Client: The target is an archaeal DUF1284 domain-containing protein: MRIRAHHLLCIQGFQGYGYSDVFIKHMATVIAQLHMNPEITITDSLDEICGACPHNDGQRCIKCGESVVRIDHTVLEMIHTSQGSSWHASDAIELTRSRFATMEDVNRVCGTCQWRKQCAFYMGIKKREEKEREKGS

The starting nanobody, numbered sequentially, is: QVQLVESGGGLVQPGGSLRLSCAASRSSISDYNVGWYRQAPGKERESVASHLFGRIILYADSVKGRFTISRDNAKNTVYLQMNSLKPEDTAVYYCTTLRLIPYSGSWGQGTQVTVSS

Modelled complex:
Amino acid sequence: MRIRAHHLLCIQGFQGYGYSDVFIKHMATVIAQLHMNPEITITDSLDEICGACPHNDGQRCIKCGESVVRIDHTVLEMIHTSQGSSWHASDAIELTRSRFATMEDVNRVCGTCQWRKQCAFYMGIKKREEKEREKGS
Amino acid sequence: QVQLVESGGGLVQPGGSLRLSCAASRSSISDYNVGWYRQAPGKERESVASHLFGRIILYADSVKGRFTISRDNAKNTVYLQMNSLKPEDTAVYYCTTLRLIPYSGSWGQGTQVTVSS
Repeated sequence: MRIRAHHLLCIQGFQGYGYSDVFIKHMATVIAQLHMNPEITITDSLDEICGACPHNDGQRCIKCGESVVRIDHTVLEMIHTSQGSSWHASDAIELTRSRFATMEDVNRVCGTCQWRKQCAFYMGIKKREEKEREKGS
Repeated sequence: QVQLVESGGGLVQPGGSLRLSCAASRSSISDYNVGWYRQAPGKERESVASHLFGRIILYADSVKGRFTISRDNAKNTVYLQMNSLKPEDTAVYYCTTLRLIPYSGSWGQGTQVTVSS
């Protein structure tokens, strides 16, 4: 299964919101398949999730052009791997959680995402940091 | 942690029906995404039916129109109604929560479904 690098974060935050009902079903299908811990290939190009995205022209994402690929490269750098690397899904996901642990970390990739308020990954980190500040004060 | 226990498997003739149960304890099942998976001898485990985020229902193409996933929150149970059973549906069936992190929803022993003349 091919998964582009920044989608490794999006699958963790998905709460049933997205561009269309077709996209939402594609994302949910990928999540159900990832639960079986398959081998995945991490990419910087179109993946199965992109197949239902309204911004996919068949060759690349047209919403952000180069900025989506740059976001993929930022994730690859932060998890210390390269495009085309193979992983068990659970290992890749766990690595992203260890490398994207603070709001500073996640804002490097998700800081301009339109779905931030619906994203359990982004909001989970945000709420955890807020609770730690309250205990520390 | 929620605990899930599968039951309701058995031996049935082709064209028959079975209803599998996934009983939850220690937590309310309404707080969880739940999926049914199956594994036939010598095959990889596959997704059969899933209920995600309170409203998204998925079925494998091989079971669409024959299987129905449902919830009964008052009984803290998820069901898989299996109709028009085929020999190809013979497998151990598992229910589990659908979480990726911290994953690993444990796989229980499952419940055996055998469809044979």

Consultant: All structures and binding effects here are model predictions, not experimental findings.

Client: What does F53→T with R55→V do in the binder's CDR2?

Consultant: The modelled interaction gets weaker. T53 hydrogen-bonds to the backbone of target Q15 but gives up the ring's contact with target F14, while V55 loses arginine's hydrogen bond to the target's G16 backbone. Either substitution could be responsible.

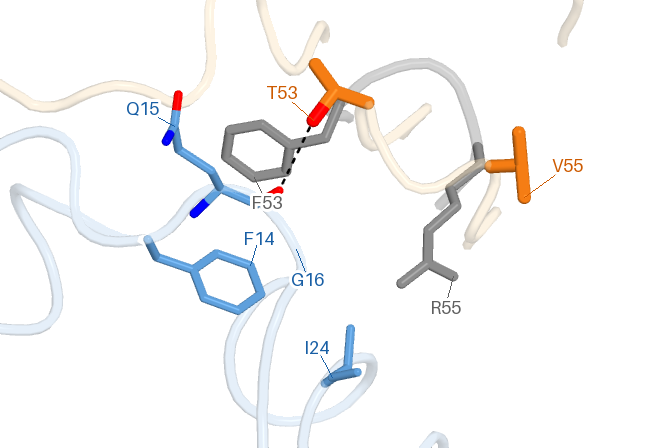
F53→T and R55→V near target F14, Q15, G16 and I24, with old side chains gray, new ones orange and target residues blue. The close-ups each come from a single predicted structure, whose polar contacts are dashed; the discussion ignores those that don't recur across predictions.

Client: And L52→R with L58→Y, also in CDR2?

Consultant: Computed binding drops sharply. Both leucines rest against target A28 in the baseline. The variant's placement is too uncertain to read new contacts from, so the cause stays unclear.

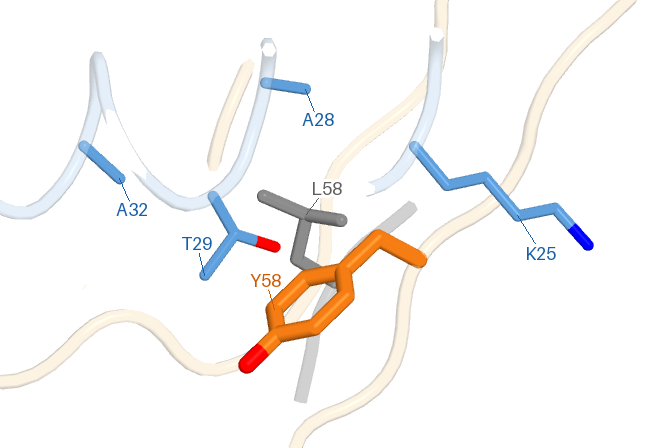
L58→Y with target K25, A28, T29 and A32.

Client: What about F53→L alone?

Consultant: It is predicted to be strongly deleterious. Leucine still touches target Q15 but misses F14, and neighboring binder residues R55 and I56 lose contacts too. Hydrophobicity alone apparently cannot replace the broad, flat ring.

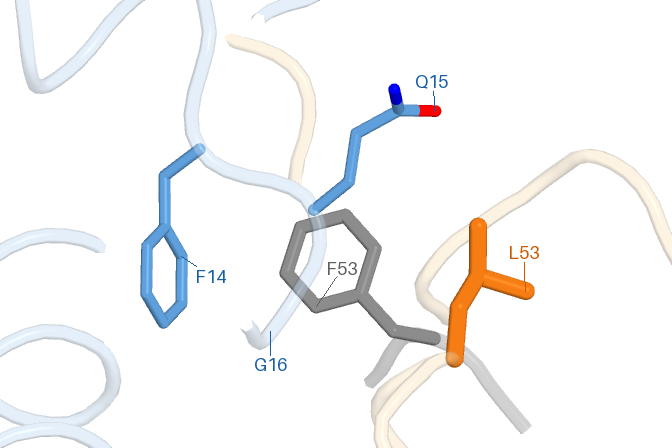
F53→L with target F14, Q15 and G16.

Client: And F53→P?

Consultant: The modelled interaction gets much weaker. Proline likewise keeps target Q15 and loses F14, and the binder's R55 no longer bonds to target G16. The phenylalanine may help seat the whole loop.

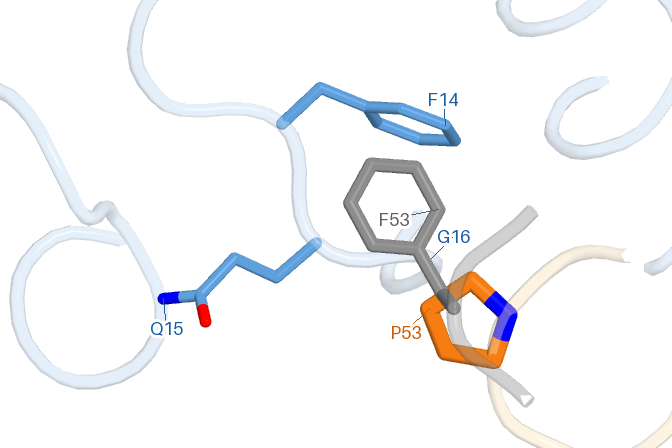
F53→P beside target F14, Q15 and G16.

Client: How does R99→D fare in CDR3?

Consultant: It is predicted to be neutral. Either side chain only grazes target H35, which probably explains why reversing the charge matters so little.

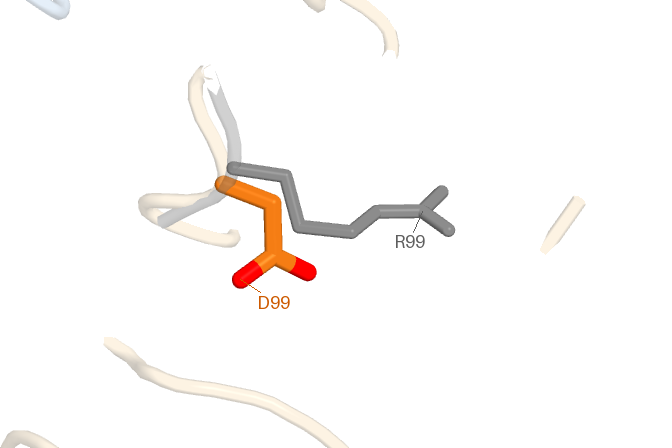
R99→D, with no target residue close enough to draw.

Client: What happens with L52→F?

Consultant: Computed binding goes up, and this becomes the baseline. Leucine touches target A28, whereas phenylalanine reaches both A28 and I31. The larger ring plausibly covers more of this hydrophobic helix face. Binder F53 also gains contact with target G16, though binder I56 loses target F14 and A28.

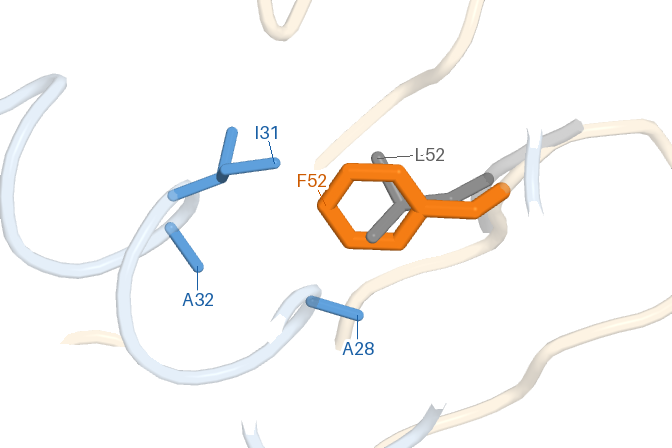
L52→F with target A28, I31 and A32.

Client: And I101→Y in CDR3?

Consultant: It is predicted to strengthen binding and is carried forward. Tyrosine keeps isoleucine's contacts with target I93 and R97 but drops Q12, while binder L100 picks up target H35. A ring may offer these side chains a broader surface, but the contacts don't clearly explain the gain.

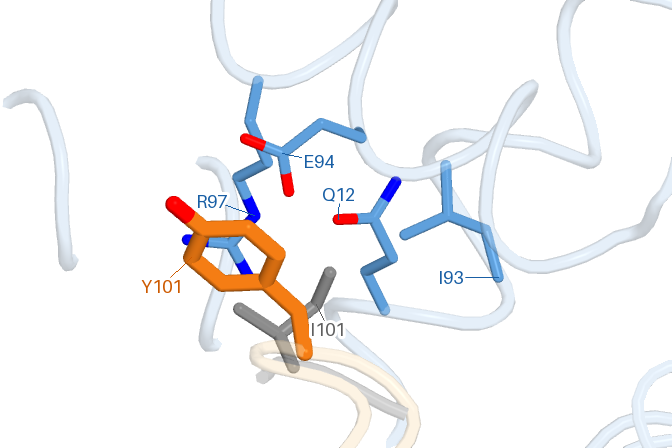
I101→Y with target Q12, I93, E94 and R97.

Client: What does L58→I do?

Consultant: Computed binding is essentially unchanged. Both isomers lie against target K25, A28 and T29, so this stretch of helix seems indifferent to where the side chain branches. The baseline keeps leucine.

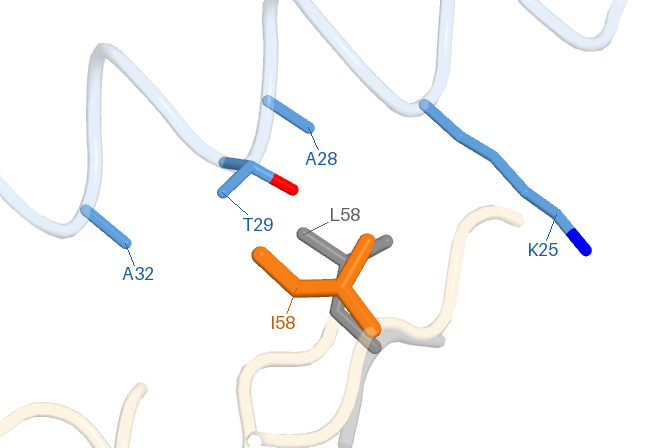
L58→I beside target K25, A28, T29 and A32.

Client: And T97→L in CDR3?

Consultant: The modelled interaction holds about level. This position hydrogen-bonds to target H35 through its backbone, which leucine does too, although binder R99 and L100 lose their H35 contacts. T97 stays.

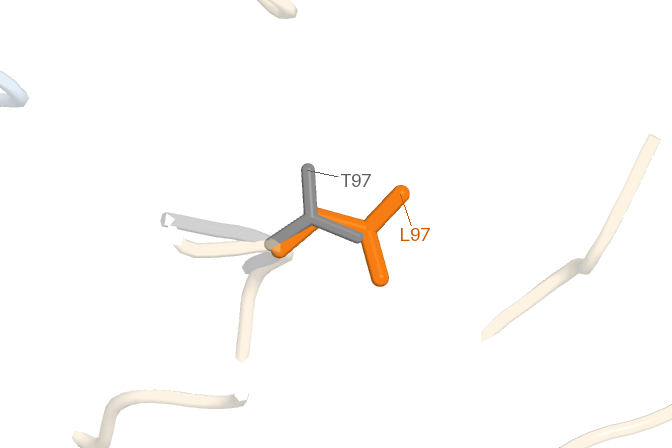
T97→L, with no target residue near enough to show.

Client: How about L100→I?

Consultant: The prediction is neutral, so leucine remains. Isoleucine keeps target I11, L34, H35 and I93 while exchanging I31 for Q12. An equally large aliphatic side chain seems to suit this mostly hydrophobic patch about as well.

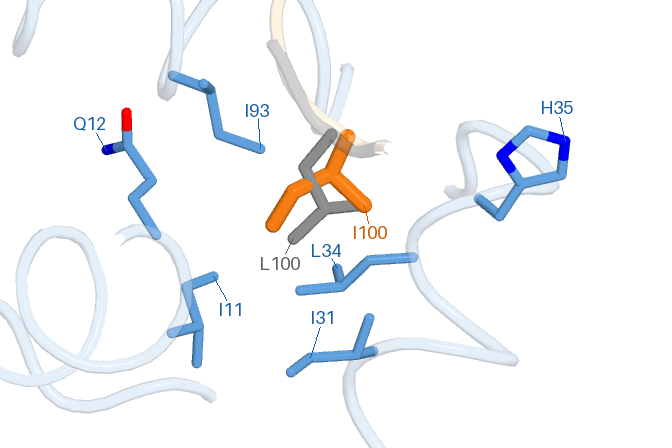
L100→I among target I11, Q12, I31, L34, H35 and I93.

Client: And R99→K?

Consultant: Computed binding hardly moves. In this baseline, R99 hydrogen-bonds to target H35 through its backbone, and lysine preserves that. As with aspartate, the side chain appears to matter little.

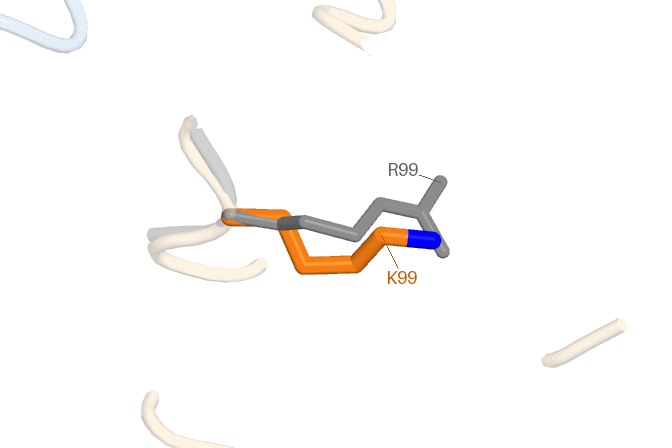
R99→K, with no target residue within drawing range.

Client: What about T97→P?

Consultant: It too is predicted to be neutral, and the baseline stands. The backbone bond to target H35 survives, though binder R99 loses its own. Proline has no amide hydrogen, so position 97 presumably bonds through its carbonyl.

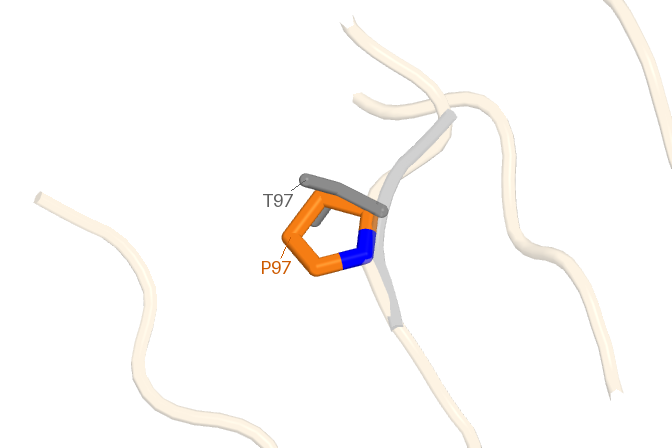
T97→P, with no target residue close enough to appear.

Client: What do F53→Q and I56→M do together?

Consultant: They are predicted to weaken binding greatly. Q53 hydrogen-bonds to target Q15 but loses the ring's contacts with F14 and G16. M56 keeps target I24 and adds K25, while binder K64 ends up near that same positively charged K25. The result fits the other replacements of F53, though neither substitution is isolated.

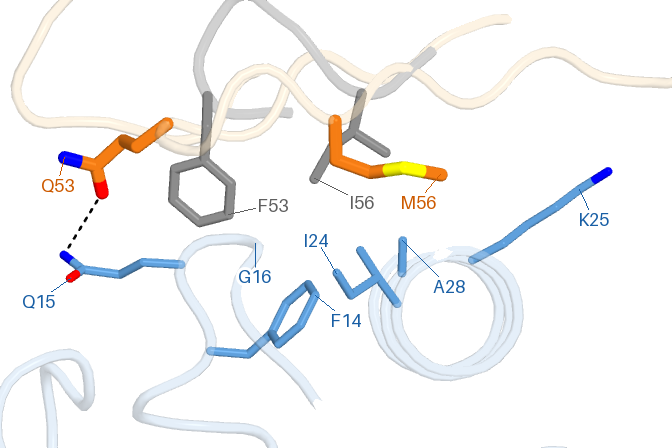
I56→M and F53→Q with target F14, Q15, G16, I24, K25 and A28.

Client: And I56→F with Y101→Q?

Consultant: Computed binding falls steeply. F56 touches target I24 just as isoleucine does, while Q101 loses target I93 and only brushes R97. Removing the tyrosine is a plausible cause, but the extra bulk at 56 could contribute.

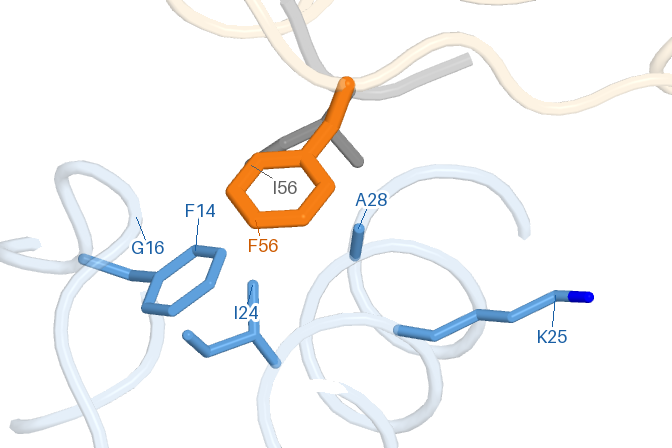
I56→F with target F14, G16, I24, K25 and A28.

Client: What does Y103→R do in CDR3?

Consultant: The modelled interaction stays much the same. Tyrosine hydrogen-bonds to the backbone of target H35 and touches H35, N37 and S90, whereas arginine retains only S90. The contacts don't explain why that loss costs so little. Y103 stays.

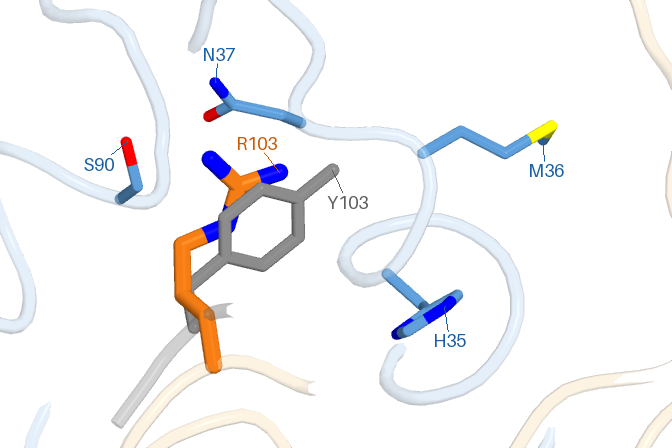
Y103→R with target H35, M36, N37 and S90.

Client: And F53→N with L100→V?

Consultant: The pair is predicted to be severely deleterious. N53 bonds to the target's Q15 backbone but loses F14 and G16. The shorter V100 makes no lasting contact, leaving the patch around target I11, I31, L34 and I93. Both hydrophobic anchors change at once, so their shares can't be separated.

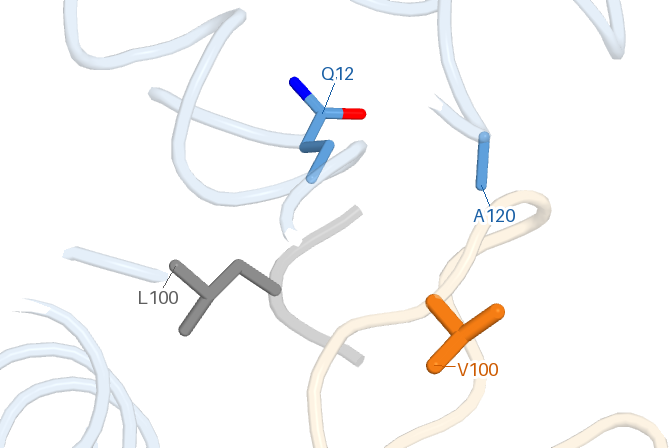
L100→V with target Q12 and A120, the old binder laid onto the new pose.

Client: What about I56→L with G105→Y in CDR3?

Consultant: The modelled interaction gets stronger, and both substitutions join the baseline. L56 only skims target I24, K25 and A28, where isoleucine sits against I24. Y105 meets target H35, which glycine does not steadily touch. CDR3 also seems to resettle: binder L100 trades target I11 for Q12 and F14, binder Y101 reaches target A120, and binder T97 and R99 lose their bonds to H35. The new ring against histidine may help, but neither substitution can be credited alone.

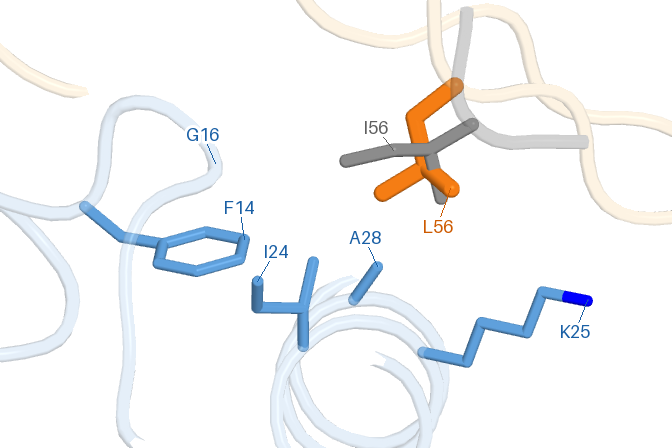
I56→L with target F14, G16, I24, K25 and A28.

Client: And L100→N?

Consultant: Computed binding goes down, so leucine stays. Leucine contacts target Q12, F14 and I31. Asparagine keeps Q12 and hydrogen-bonds to the backbones of I11 and F14, but loses I31. Those bonds probably don't repay the lost hydrophobic contact and the cost of stripping water from an amide.

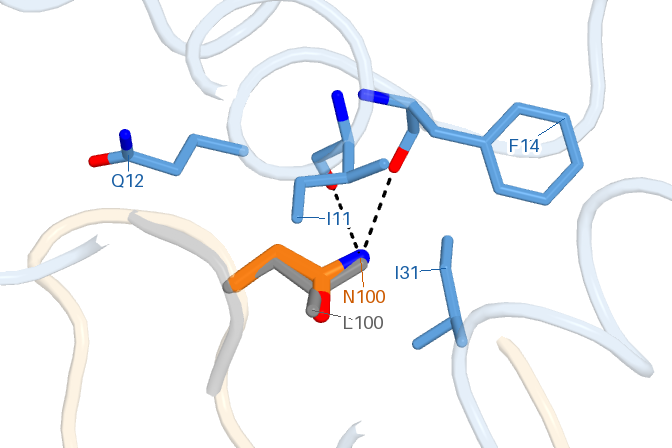
L100→N with target I11, Q12, F14 and I31.

Client: Which design comes out best overall?

Consultant: The one carrying L52→F, I56→L, I101→Y and G105→Y. It is predicted to bind much more strongly than the start, and its interface is modelled with confidence.

Its sequence is: QVQLVESGGGLVQPGGSLRLSCAASRSSISDYNVGWYRQAPGKERESVASHFFGRLILYADSVKGRFTISRDNAKNTVYLQMNSLKPEDTAVYYCTTLRLYPYSYSWGQGTQVTVSS

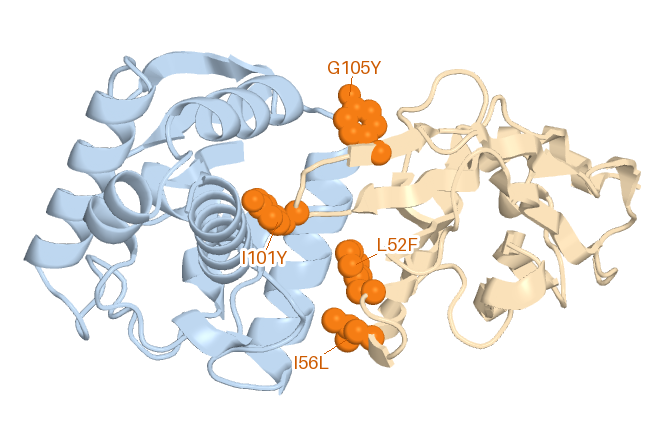
The final complex, target pale blue and binder pale orange, with side chains that differ from the start as orange spheres.

Client: So what does this target want from a binder?

Consultant: The predictions favor aromatic and aliphatic side chains covering its helices and the adjoining loop. In CDR2, they favor F53 against target F14, Q15 and G16, and F52 against target A28 and I31. Binder R55 adds a hydrogen bond to the target loop's backbone, and either leucine or isoleucine serves at 58.

In CDR3, position 100 suits leucine or isoleucine, and 101 suits tyrosine, which ends up against target A120, F121 and G124. Target H35 is surrounded by binder Y37, T96, L98, Y105 and W107, although Y105's predicted benefit is seen only together with L56. Binder positions 97, 99 and 103 tolerate the substitutions tried.

The predictions argue against replacing the ring at 53 with an aliphatic or polar side chain, or putting asparagine at 100. They also disfavor L52→R with L58→Y, and I56→F with Y101→Q. At 53 and 100, new hydrogen bonds never make up in the models for the hydrophobic contact given away.